# Mutating an antibody Fv against a DUF4176 protein

The target is a DUF4176 domain-containing protein from Eubacteriales: MKSLIPAGSIVLLKNAVKRLMVIGVLQQKHSETANGIPAVYDYIGVPYPEGYIGADSAFLFNHEDIKDIVFTGFEDEEREGFLEILSTVYDSARETAEKEADETKEADETK

Our starting Fv, with heavy (HC) and light (LC) chains each numbered sequentially, is: VH: QVQLVESGGGVVQPGGSLRLSCAASGFTFSEYHMHWVRQVPGKGLEWVAIIFHSASEKYYADSVQGRFTISRDNSKKTLFLRMNSLRAEDTAVYYCAKAAEGDLVPEYWGQGTLVTVSS VL: DIQMTQSPSTLSASVGDRVTITCRASQGVLNFVAWYQQKPGKAPKLLIYKASILHSGVPSRFSGSGSGTEFTLTITSLQPEDFATYYCQQAFFGFTFGQGTKVEIK

The predicted pose of the binder on its target:
Amino acid sequence: MKSLIPAGSIVLLKNAVKRLMVIGVLQQKHSETANGIPAVYDYIGVPYPEGYIGADSAFLFNHEDIKDIVFTGFEDEEREGFLEILSTVYDSARETAEKEADETKEADETK
Amino acid sequence: QVQLVESGGGVVQPGGSLRLSCAASGFTFSEYHMHWVRQVPGKGLEWVAIIFHSASEKYYADSVQGRFTISRDNSKKTLFLRMNSLRAEDTAVYYCAKAAEGDLVPEYWGQGTLVTVSS
Amino acid sequence: DIQMTQSPSTLSASVGDRVTITCRASQGVLNFVAWYQQKPGKAPKLLIYKASILHSGVPSRFSGSGSGTEFTLTITSLQPEDFATYYCQQAFFGFTFGQGTKVEIK
């Protein structure tokens, strides 16, 4: 499993001109569901340098969407411990989603 | 008072090249991002390119990527657009624009220079 | 790339009318939307940026709102000098203009 970048990191997304600051990881978006399960995103960010400017100021994205890591956030032992726990949850969530997608695809192909 | 004066427009055949210039005055040129935006006469606006104040980053619209090059000379307060492999759909008035303070959007615009690509 | 769709394309109005123009982005751009006014033969003028912030010197009858994918420009009491074409623009994924809204005298 690849490591998530720390909260406080500043990134530029592919095809974007506006930078984001990461404020959270493994975020569910309840307005997007597949088979009753909310979509899970690697990160939630707010615009840089503006920061949080209201409930609609956050942007959900995945590690693959990142073009450039402009600044890597603060790292310490507390974060590393949290990240190990979170990585386990993230790997389990991704493996479950990929297994369900593969089963759906195979069922469609046999119809 | 911000002033932007575009030059270098003209008539060119398809496949040809042109270099546009924009002379800037009335602001500290080296502190602001700069844009090129174009408009087919009687039609809407189409963003072309942005260059950041230090010339460290450049972004292009998909329609011109690989054919156009934006550049700047901060000591001469001049913005450039090198246009290669020109096509009929590149025919437009080309505007130079200064980005807003602390933002990326075009704020003040020149009056434009016409580029016509026709055989 | 991201699309910005304005409505209406043309709007007939009288002096004093309240005018509302909408713009929809094909994906979320937070509040990074600007509005421009353009008169025939002239360069565009910035009216509003970050969805709702009036640019310096713009009359208070202009206002903007919205976030994410839906944005509006409102003119609360149309003046003779406001008959023009209006463009929205997103500034998050590159810079995409809407197709424009022409505001004409009724």
């Amino acid at each position: 499993m690849k490591s998530l970048i720390p909260a406080g990191s500043i990134v530029l997304l592919k095809n974007a001109v506006k930078r984001l600051m990461v404020i959270g990881v493994l975020q569910q978006k309840h307005s997007e569901t597949a088979n009753g399960i909310p979509a899970v995103y690697d990160y939630i960010g707010v615009p840089y340098p503006e920061g949080y400017i209201g409930a609609d100021s956050a942007f959900l994205f995945n590690h693959e969407d990142i073009k450039d890591i402009v600044f890597t956030g603060f790292e310490d032992e507390e974060r590393e411990g949290f990240l190990e726990i979170l990585s386990t949850v993230y790997d389990s969530a991704r493996e479950t989603a990929e297994k369900e997608a593969d089963e759906t695809k195979e069922a469609d192909e046999t119809k | 008072q911000v002033q932007l004066v575009e030059s270098g427009g003209g008539v060119v055949q398809p496949g040809g090249s042109l270099r546009l210039s924009c002379a800037a005055s009335g602001f500290t040129f080296s502190e602001y991002h700069m844009h090129w935006v174009r408009q087919v006469p009687g039609k809407g606006l189409e963003w072309v390119a942005i260059i950041f104040h230090s010339a460290s980053e450049k972004y292009y619209a998909d329609s011109v990527q690989g054919r156009f090059t934006i550049s700047r000379d901060n000591s001469k307060k001049t913005l450039f657009l090198r246009m290669n492999s020109l096509r009929a759909e590149d025919t437009a008035v080309y505007y130079c624009a200064k980005a807003a303070e602390g933002d990326l959007v075009p704020e003040y615009w020149g009056q434009g220079t016409l580029v016509t690509v026709s055989s | 790339d991201i699309q910005m769709t304005q409505s209406p394309s043309t709007l007939s109005a009288s002096v004093g009318d309240r005018v509302t123009i909408t713009c929809r982005a094909s994906q979320g751009v937070l509040n990074f939307v600007a509005w421009y006014q353009q008169k025939p033969g002239k360069a565009p003028k910035l009216l509003i940026y970050k969805a709702s912030i009036l640019h310096s010197g713009v009359p208070s009858r202009f206002s903007g709102s919205g976030s994410g994918t839906e944005f509006t420009l409102t003119i609360t009491s149309l003046q003779p000098e406001d008959f023009a074409t209006y463009y929205c623009q997103q500034a998050f994924f590159g810079f995409t203009f809407g197709q424009g809204t022409k505001v004409e005298i009724k």

Every structure and outcome here is computed rather than measured.

## LC p.Leu30Gln/p.Lys50Ile

With LC p.Leu30Gln/p.Lys50Ile, the antibody is predicted to bind far less avidly. In the parent, our best design so far, LC Leu30 rests against target Pro47, Ser57 and Phe59, while LC Lys50 forms a salt bridge with target Glu50. The variant cannot be placed reliably, plausibly because it gives up both a hydrophobic contact and a charge pair. We keep the parent.

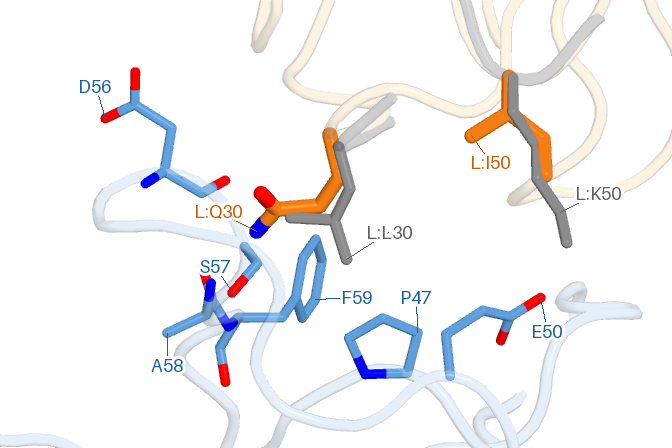
LC p.Leu30Gln/p.Lys50Ile is overlaid on the parent's pose near target Pro47, Glu50 and Phe59, with old side chains gray, new ones orange and target residues blue. The close-ups each come from a single predicted structure, whose polar contacts are dashed; the text follows the consensus of the predictions, so the two can differ.

## LC p.Lys50Leu/p.Phe92Trp

It seems from the prediction that LC p.Lys50Leu/p.Phe92Trp is highly unfavorable to binding. LC Phe92, in CDR-L3, lies against target Lys18, Leu20 and Phe59 and hydrogen-bonds to target Val17, backbone to backbone. No dependable pose emerges, but tryptophan may be too bulky here, and leucine cannot keep the salt bridge.

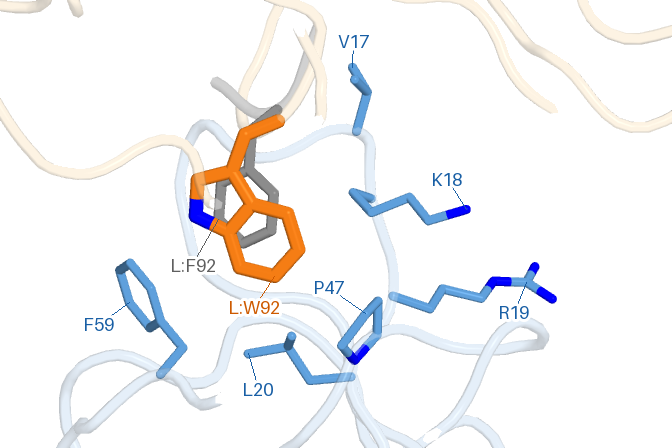
LC p.Phe92Trp is overlaid on the parent's pose beside target Lys18, Leu20 and Phe59.

## HC p.Glu31Arg/p.Glu57Asp

Next comes HC p.Glu31Arg/p.Glu57Asp, and predicted binding rises. HC position 31, in CDR-H1, has no lasting target contact before or after. In CDR-H2, HC Asp57 keeps the salt bridge that glutamate makes with target Arg19. The shorter acid may hold that pair with less flexibility, though we cannot credit either mutation alone. Both carry forward into the new parent.

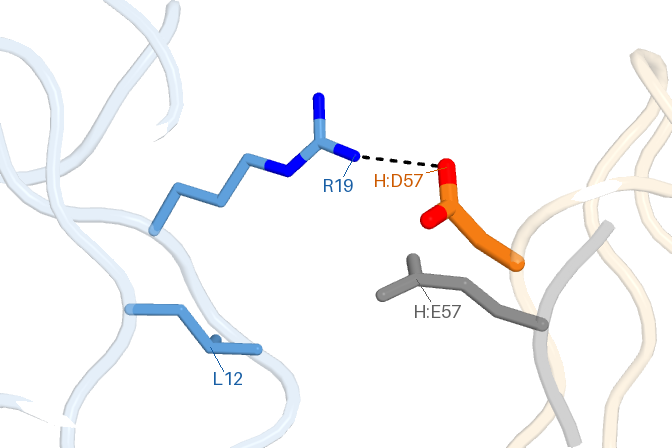
HC p.Glu57Asp appears with target Leu12 and Arg19.

## LC p.Leu30Phe/p.Phe92Tyr

LC p.Leu30Phe/p.Phe92Tyr leaves us with a much weaker predicted binder. Both parent side chains meet target Phe59, and both replacements are larger. Crowding, or burial of the tyrosine hydroxyl, could be the cost, but the new pose is too uncertain to tell.

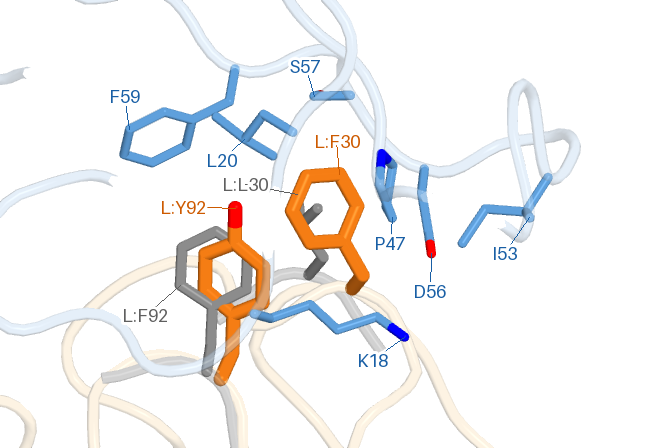
LC p.Leu30Phe/p.Phe92Tyr is shown among target Lys18, Leu20, Pro47 and Phe59.

## HC p.Phe52Met/LC p.Gly94Ser

For HC p.Phe52Met/LC p.Gly94Ser, the computed consequence is that binding worsens. HC Phe52 grazes target Val17 and Arg19, whereas methionine finds no consistent contact. LC Ser94, like the glycine, only brushes target Asn15 and Val17. Elsewhere, the salt bridge from HC Asp57 to target Arg19 disappears, which may explain the decline.

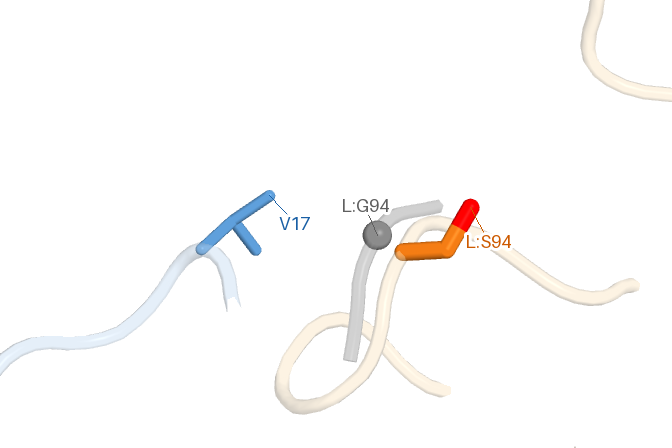
LC p.Gly94Ser is drawn beside target Val17.

## HC p.Asp57Pro/p.Gly102Asp

Compared with the parent, HC p.Asp57Pro/p.Gly102Asp is predicted to reduce affinity sharply. Proline removes the charge that pairs with target Arg19. HC Gly102, in CDR-H3, skims target Glu50, so an aspartate there could be repelled. Without a trustworthy pose, both explanations remain inferences.

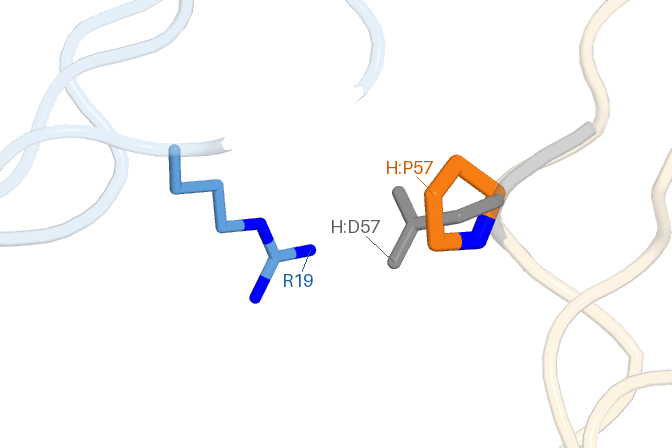
HC p.Asp57Pro is overlaid on the parent's pose next to target Arg19.

## HC p.Asp57Glu/p.Val105Thr

With HC p.Asp57Glu/p.Val105Thr, the antibody is expected to bind less avidly. HC Glu57 still pairs with target Arg19, and neither residue at HC position 105 holds a target contact. However, neighboring HC Leu104 loses its packing against target Lys18. Aspartate at HC position 57 again belongs to the better design, although again a second mutation clouds the comparison.

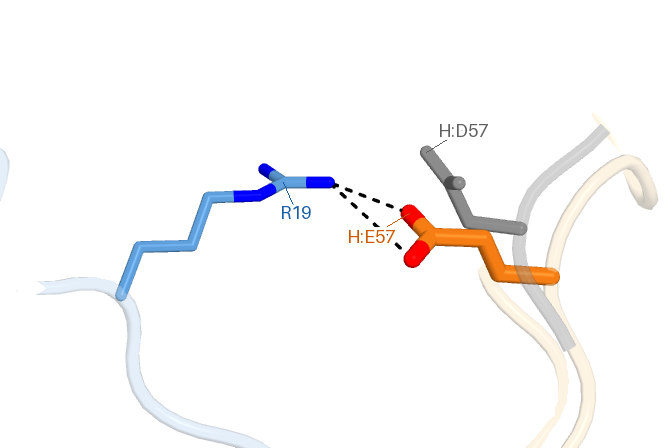
HC p.Asp57Glu appears with target Arg19.

## LC p.Asn31Phe/p.Phe92Arg

Placed in the parent, LC p.Asn31Phe/p.Phe92Arg seems very unfavorable to modelled binding. LC Asn31 only just reaches target Ile53, so it has little contact to lose. Replacing LC Phe92, though, trades a well-packed ring for a positive charge near target Lys18. That mismatch may be why no clear pose emerges.

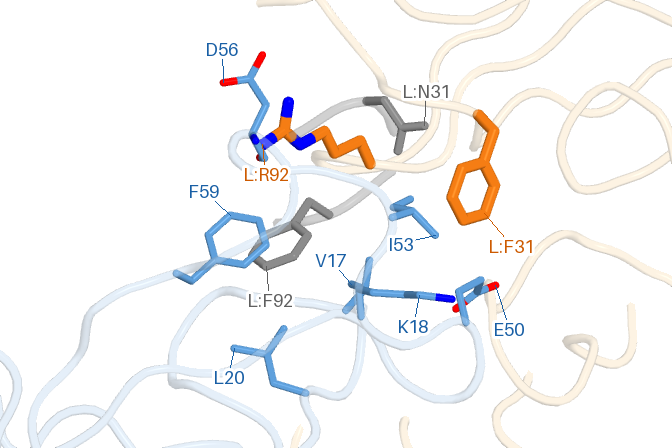
LC p.Asn31Phe/p.Phe92Arg is shown with target Lys18, Leu20, Ile53 and Phe59.

## HC p.Tyr59Leu/LC p.Phe95Tyr

We come to HC p.Tyr59Leu/LC p.Phe95Tyr, and predicted binding drops steeply. Both parent rings press on target Val17, and HC Tyr59 also covers target Leu12. The variant's placement is unresolved, but removing one ring and adding a hydroxyl to the other may spoil this hydrophobic cluster.

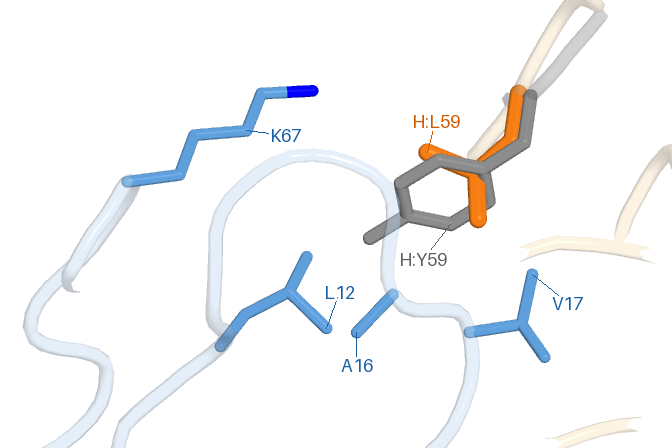
HC p.Tyr59Leu is drawn with target Leu12, Ala16, Val17 and Lys67.

## LC p.Leu30Phe/p.Phe92Arg

LC p.Leu30Phe/p.Phe92Arg leaves the antibody a far weaker binder in the prediction. We have seen each mutation with another partner, and together they also yield no credible pose. Added bulk and added charge probably disturb the parent's nonpolar packing around target Phe59.

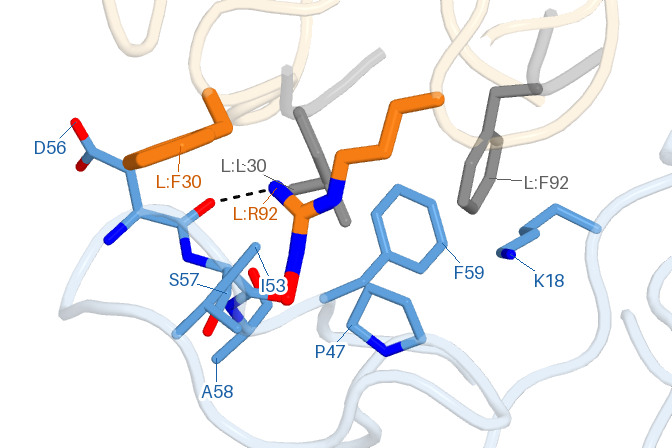
LC p.Leu30Phe/p.Phe92Arg appears among target Lys18, Pro47, Ser57 and Phe59.

## HC p.Tyr32Asn/p.Glu101Pro

As for HC p.Tyr32Asn/p.Glu101Pro, computed binding worsens. Neither position, in CDR-H1 and CDR-H3 respectively, steadily touches the target before or after, so the contacts do not explain this result.

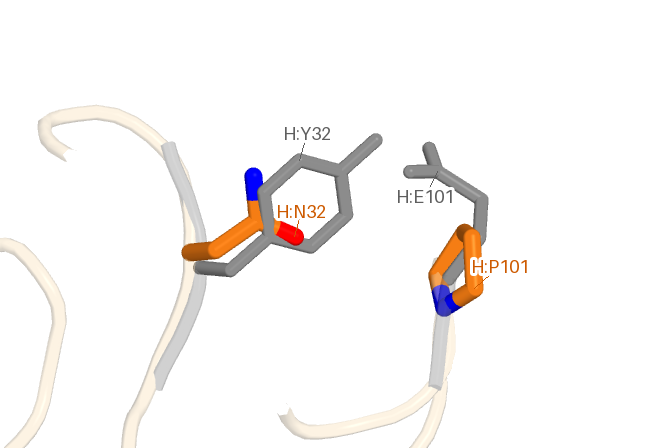
HC p.Tyr32Asn/p.Glu101Pro is shown with no target residue near enough to draw.

## LC p.Asn31Tyr/p.Ala91Ser

Compared with the parent, LC p.Asn31Tyr/p.Ala91Ser is predicted to enhance affinity greatly. Where asparagine merely grazes target Ile53, LC Tyr31 in CDR-L1 packs against target Pro47, Ile53 and Ser57. LC Ser91, like alanine, lightly touches target Val17 and Lys18, while nearby LC Gly94 gains a backbone hydrogen bond with target Asn15. A broad ring covering a largely nonpolar patch is the likeliest explanation, but serine may help by adjusting CDR-L3. Both mutations join the parent.

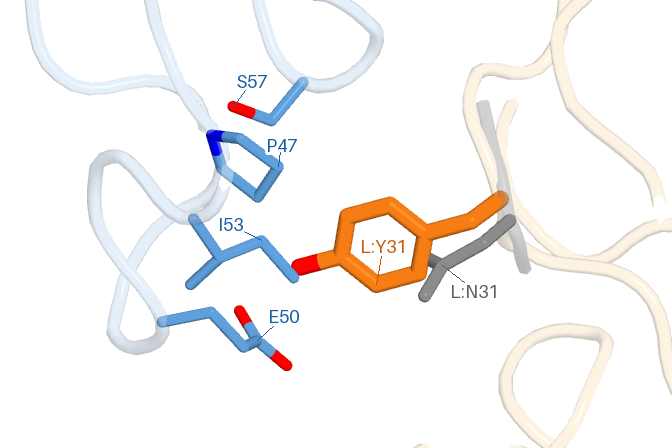
LC p.Asn31Tyr is drawn with target Pro47, Glu50, Ile53 and Ser57.

## LC p.Tyr31Val/p.Phe92Ile

With LC p.Tyr31Val/p.Phe92Ile, the antibody is expected to bind far less avidly. LC Val31 retains only a glancing contact with target Ile53. LC Ile92 still packs against target Lys18 but loses its backbone hydrogen bond there, along with its packing on target Leu20 and Phe59. The LC Gly94 bond to target Asn15 also goes, as does LC Ser67 packing on target Asp56. These smaller, branched side chains apparently cannot replace the rings, and new packing of HC Phe52 on target Arg19 does not compensate.

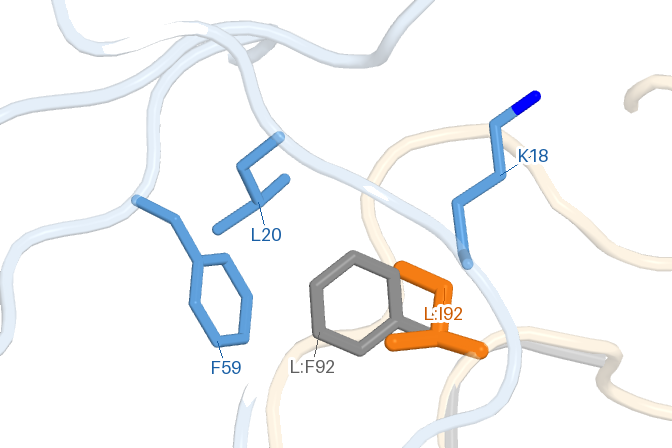
LC p.Phe92Ile appears with target Lys18, Leu20 and Phe59.

## HC p.Phe52Tyr/LC p.Tyr31Gln

It seems that HC p.Phe52Tyr/LC p.Tyr31Gln is unfavorable to predicted binding. HC Tyr52 adds a hydrogen bond to the backbone of target Val17, where the parent's phenylalanine has no stable contact. But LC Gln31 only skims target Pro47, Ile53 and Ser57, and the lost ring packing appears to outweigh the new bond.

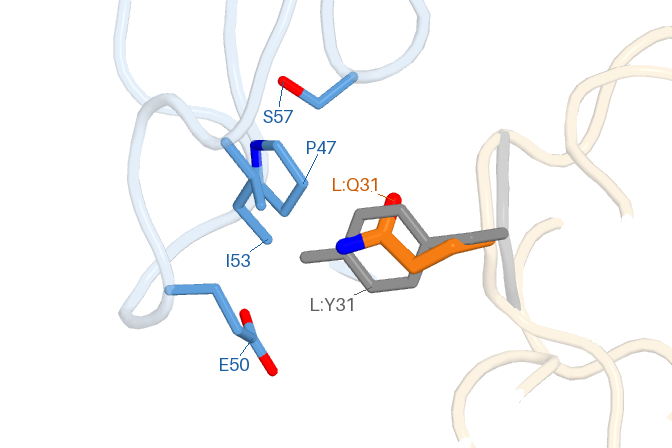
LC p.Tyr31Gln is shown with target Pro47, Glu50, Ile53 and Ser57.

## HC p.Leu104Asp/LC p.Phe32Glu

We turn to HC p.Leu104Asp/LC p.Phe32Glu, and modelled binding falls sharply. In the parent, HC Leu104 lies against target Val17 and Lys18, and LC Phe32 against target Lys18, Pro47 and Glu50. Acids near a lysine might look attractive, yet the variant has no reliable pose. Burying charges is costly, and target Glu50 may repel the new glutamate. The parent stays.

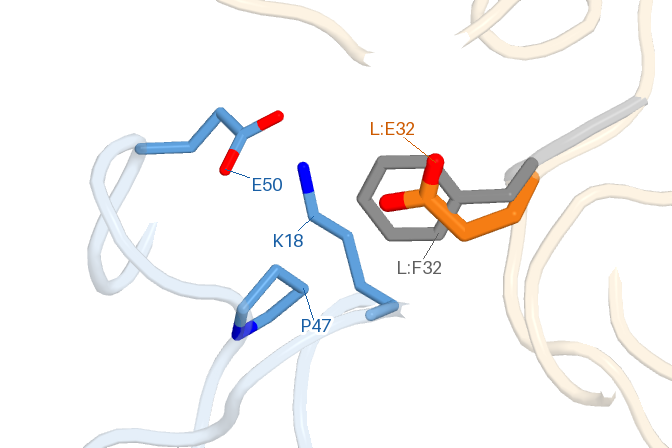
LC p.Phe32Glu is drawn with target Lys18, Pro47 and Glu50.

## What this target wants

The best design carries HC p.Glu31Arg/p.Glu57Asp and LC p.Asn31Tyr/p.Ala91Ser. It is predicted to bind far better than the start, with moderate confidence in its interface.

Its sequence is: VH: QVQLVESGGGVVQPGGSLRLSCAASGFTFSRYHMHWVRQVPGKGLEWVAIIFHSASDKYYADSVQGRFTISRDNSKKTLFLRMNSLRAEDTAVYYCAKAAEGDLVPEYWGQGTLVTVSS VL: DIQMTQSPSTLSASVGDRVTITCRASQGVLYFVAWYQQKPGKAPKLLIYKASILHSGVPSRFSGSGSGTEFTLTITSLQPEDFATYYCQQSFFGFTFGQGTKVEIK

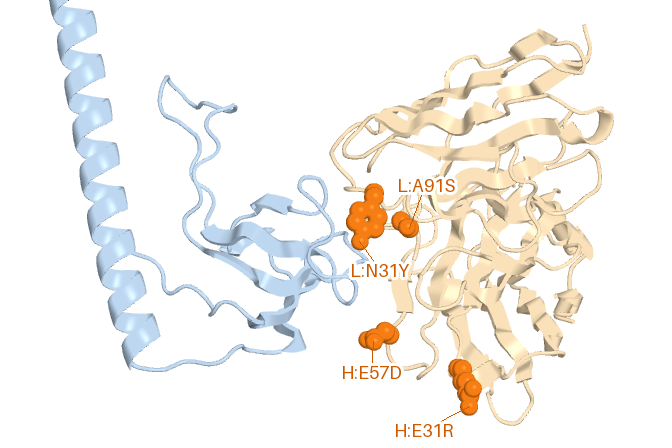
The final complex shows the target in pale blue and the binder in pale orange, with side chains changed from the start as orange spheres.

The predictions favor aromatic and hydrophobic packing, mostly from the light chain. LC Leu30, Tyr31 and Phe32 gather around target Pro47, while LC Phe92 and Phe93 meet target Phe59. HC Tyr59, HC Leu104 and LC Phe95 cover target Val17. The backbone at LC positions 92 and 94 hydrogen-bonds to the target loop from Asn15 to Lys18. Charge is favored where it has a partner: HC Asp57 with target Arg19, and LC Lys50 with target Glu50.

The predictions disfavor breaking those salt bridges, putting charges into the packed positions, shrinking LC Tyr31, or replacing LC Phe92, even with another ring. Because every variant pairs two mutations, these preferences for individual positions remain inferences.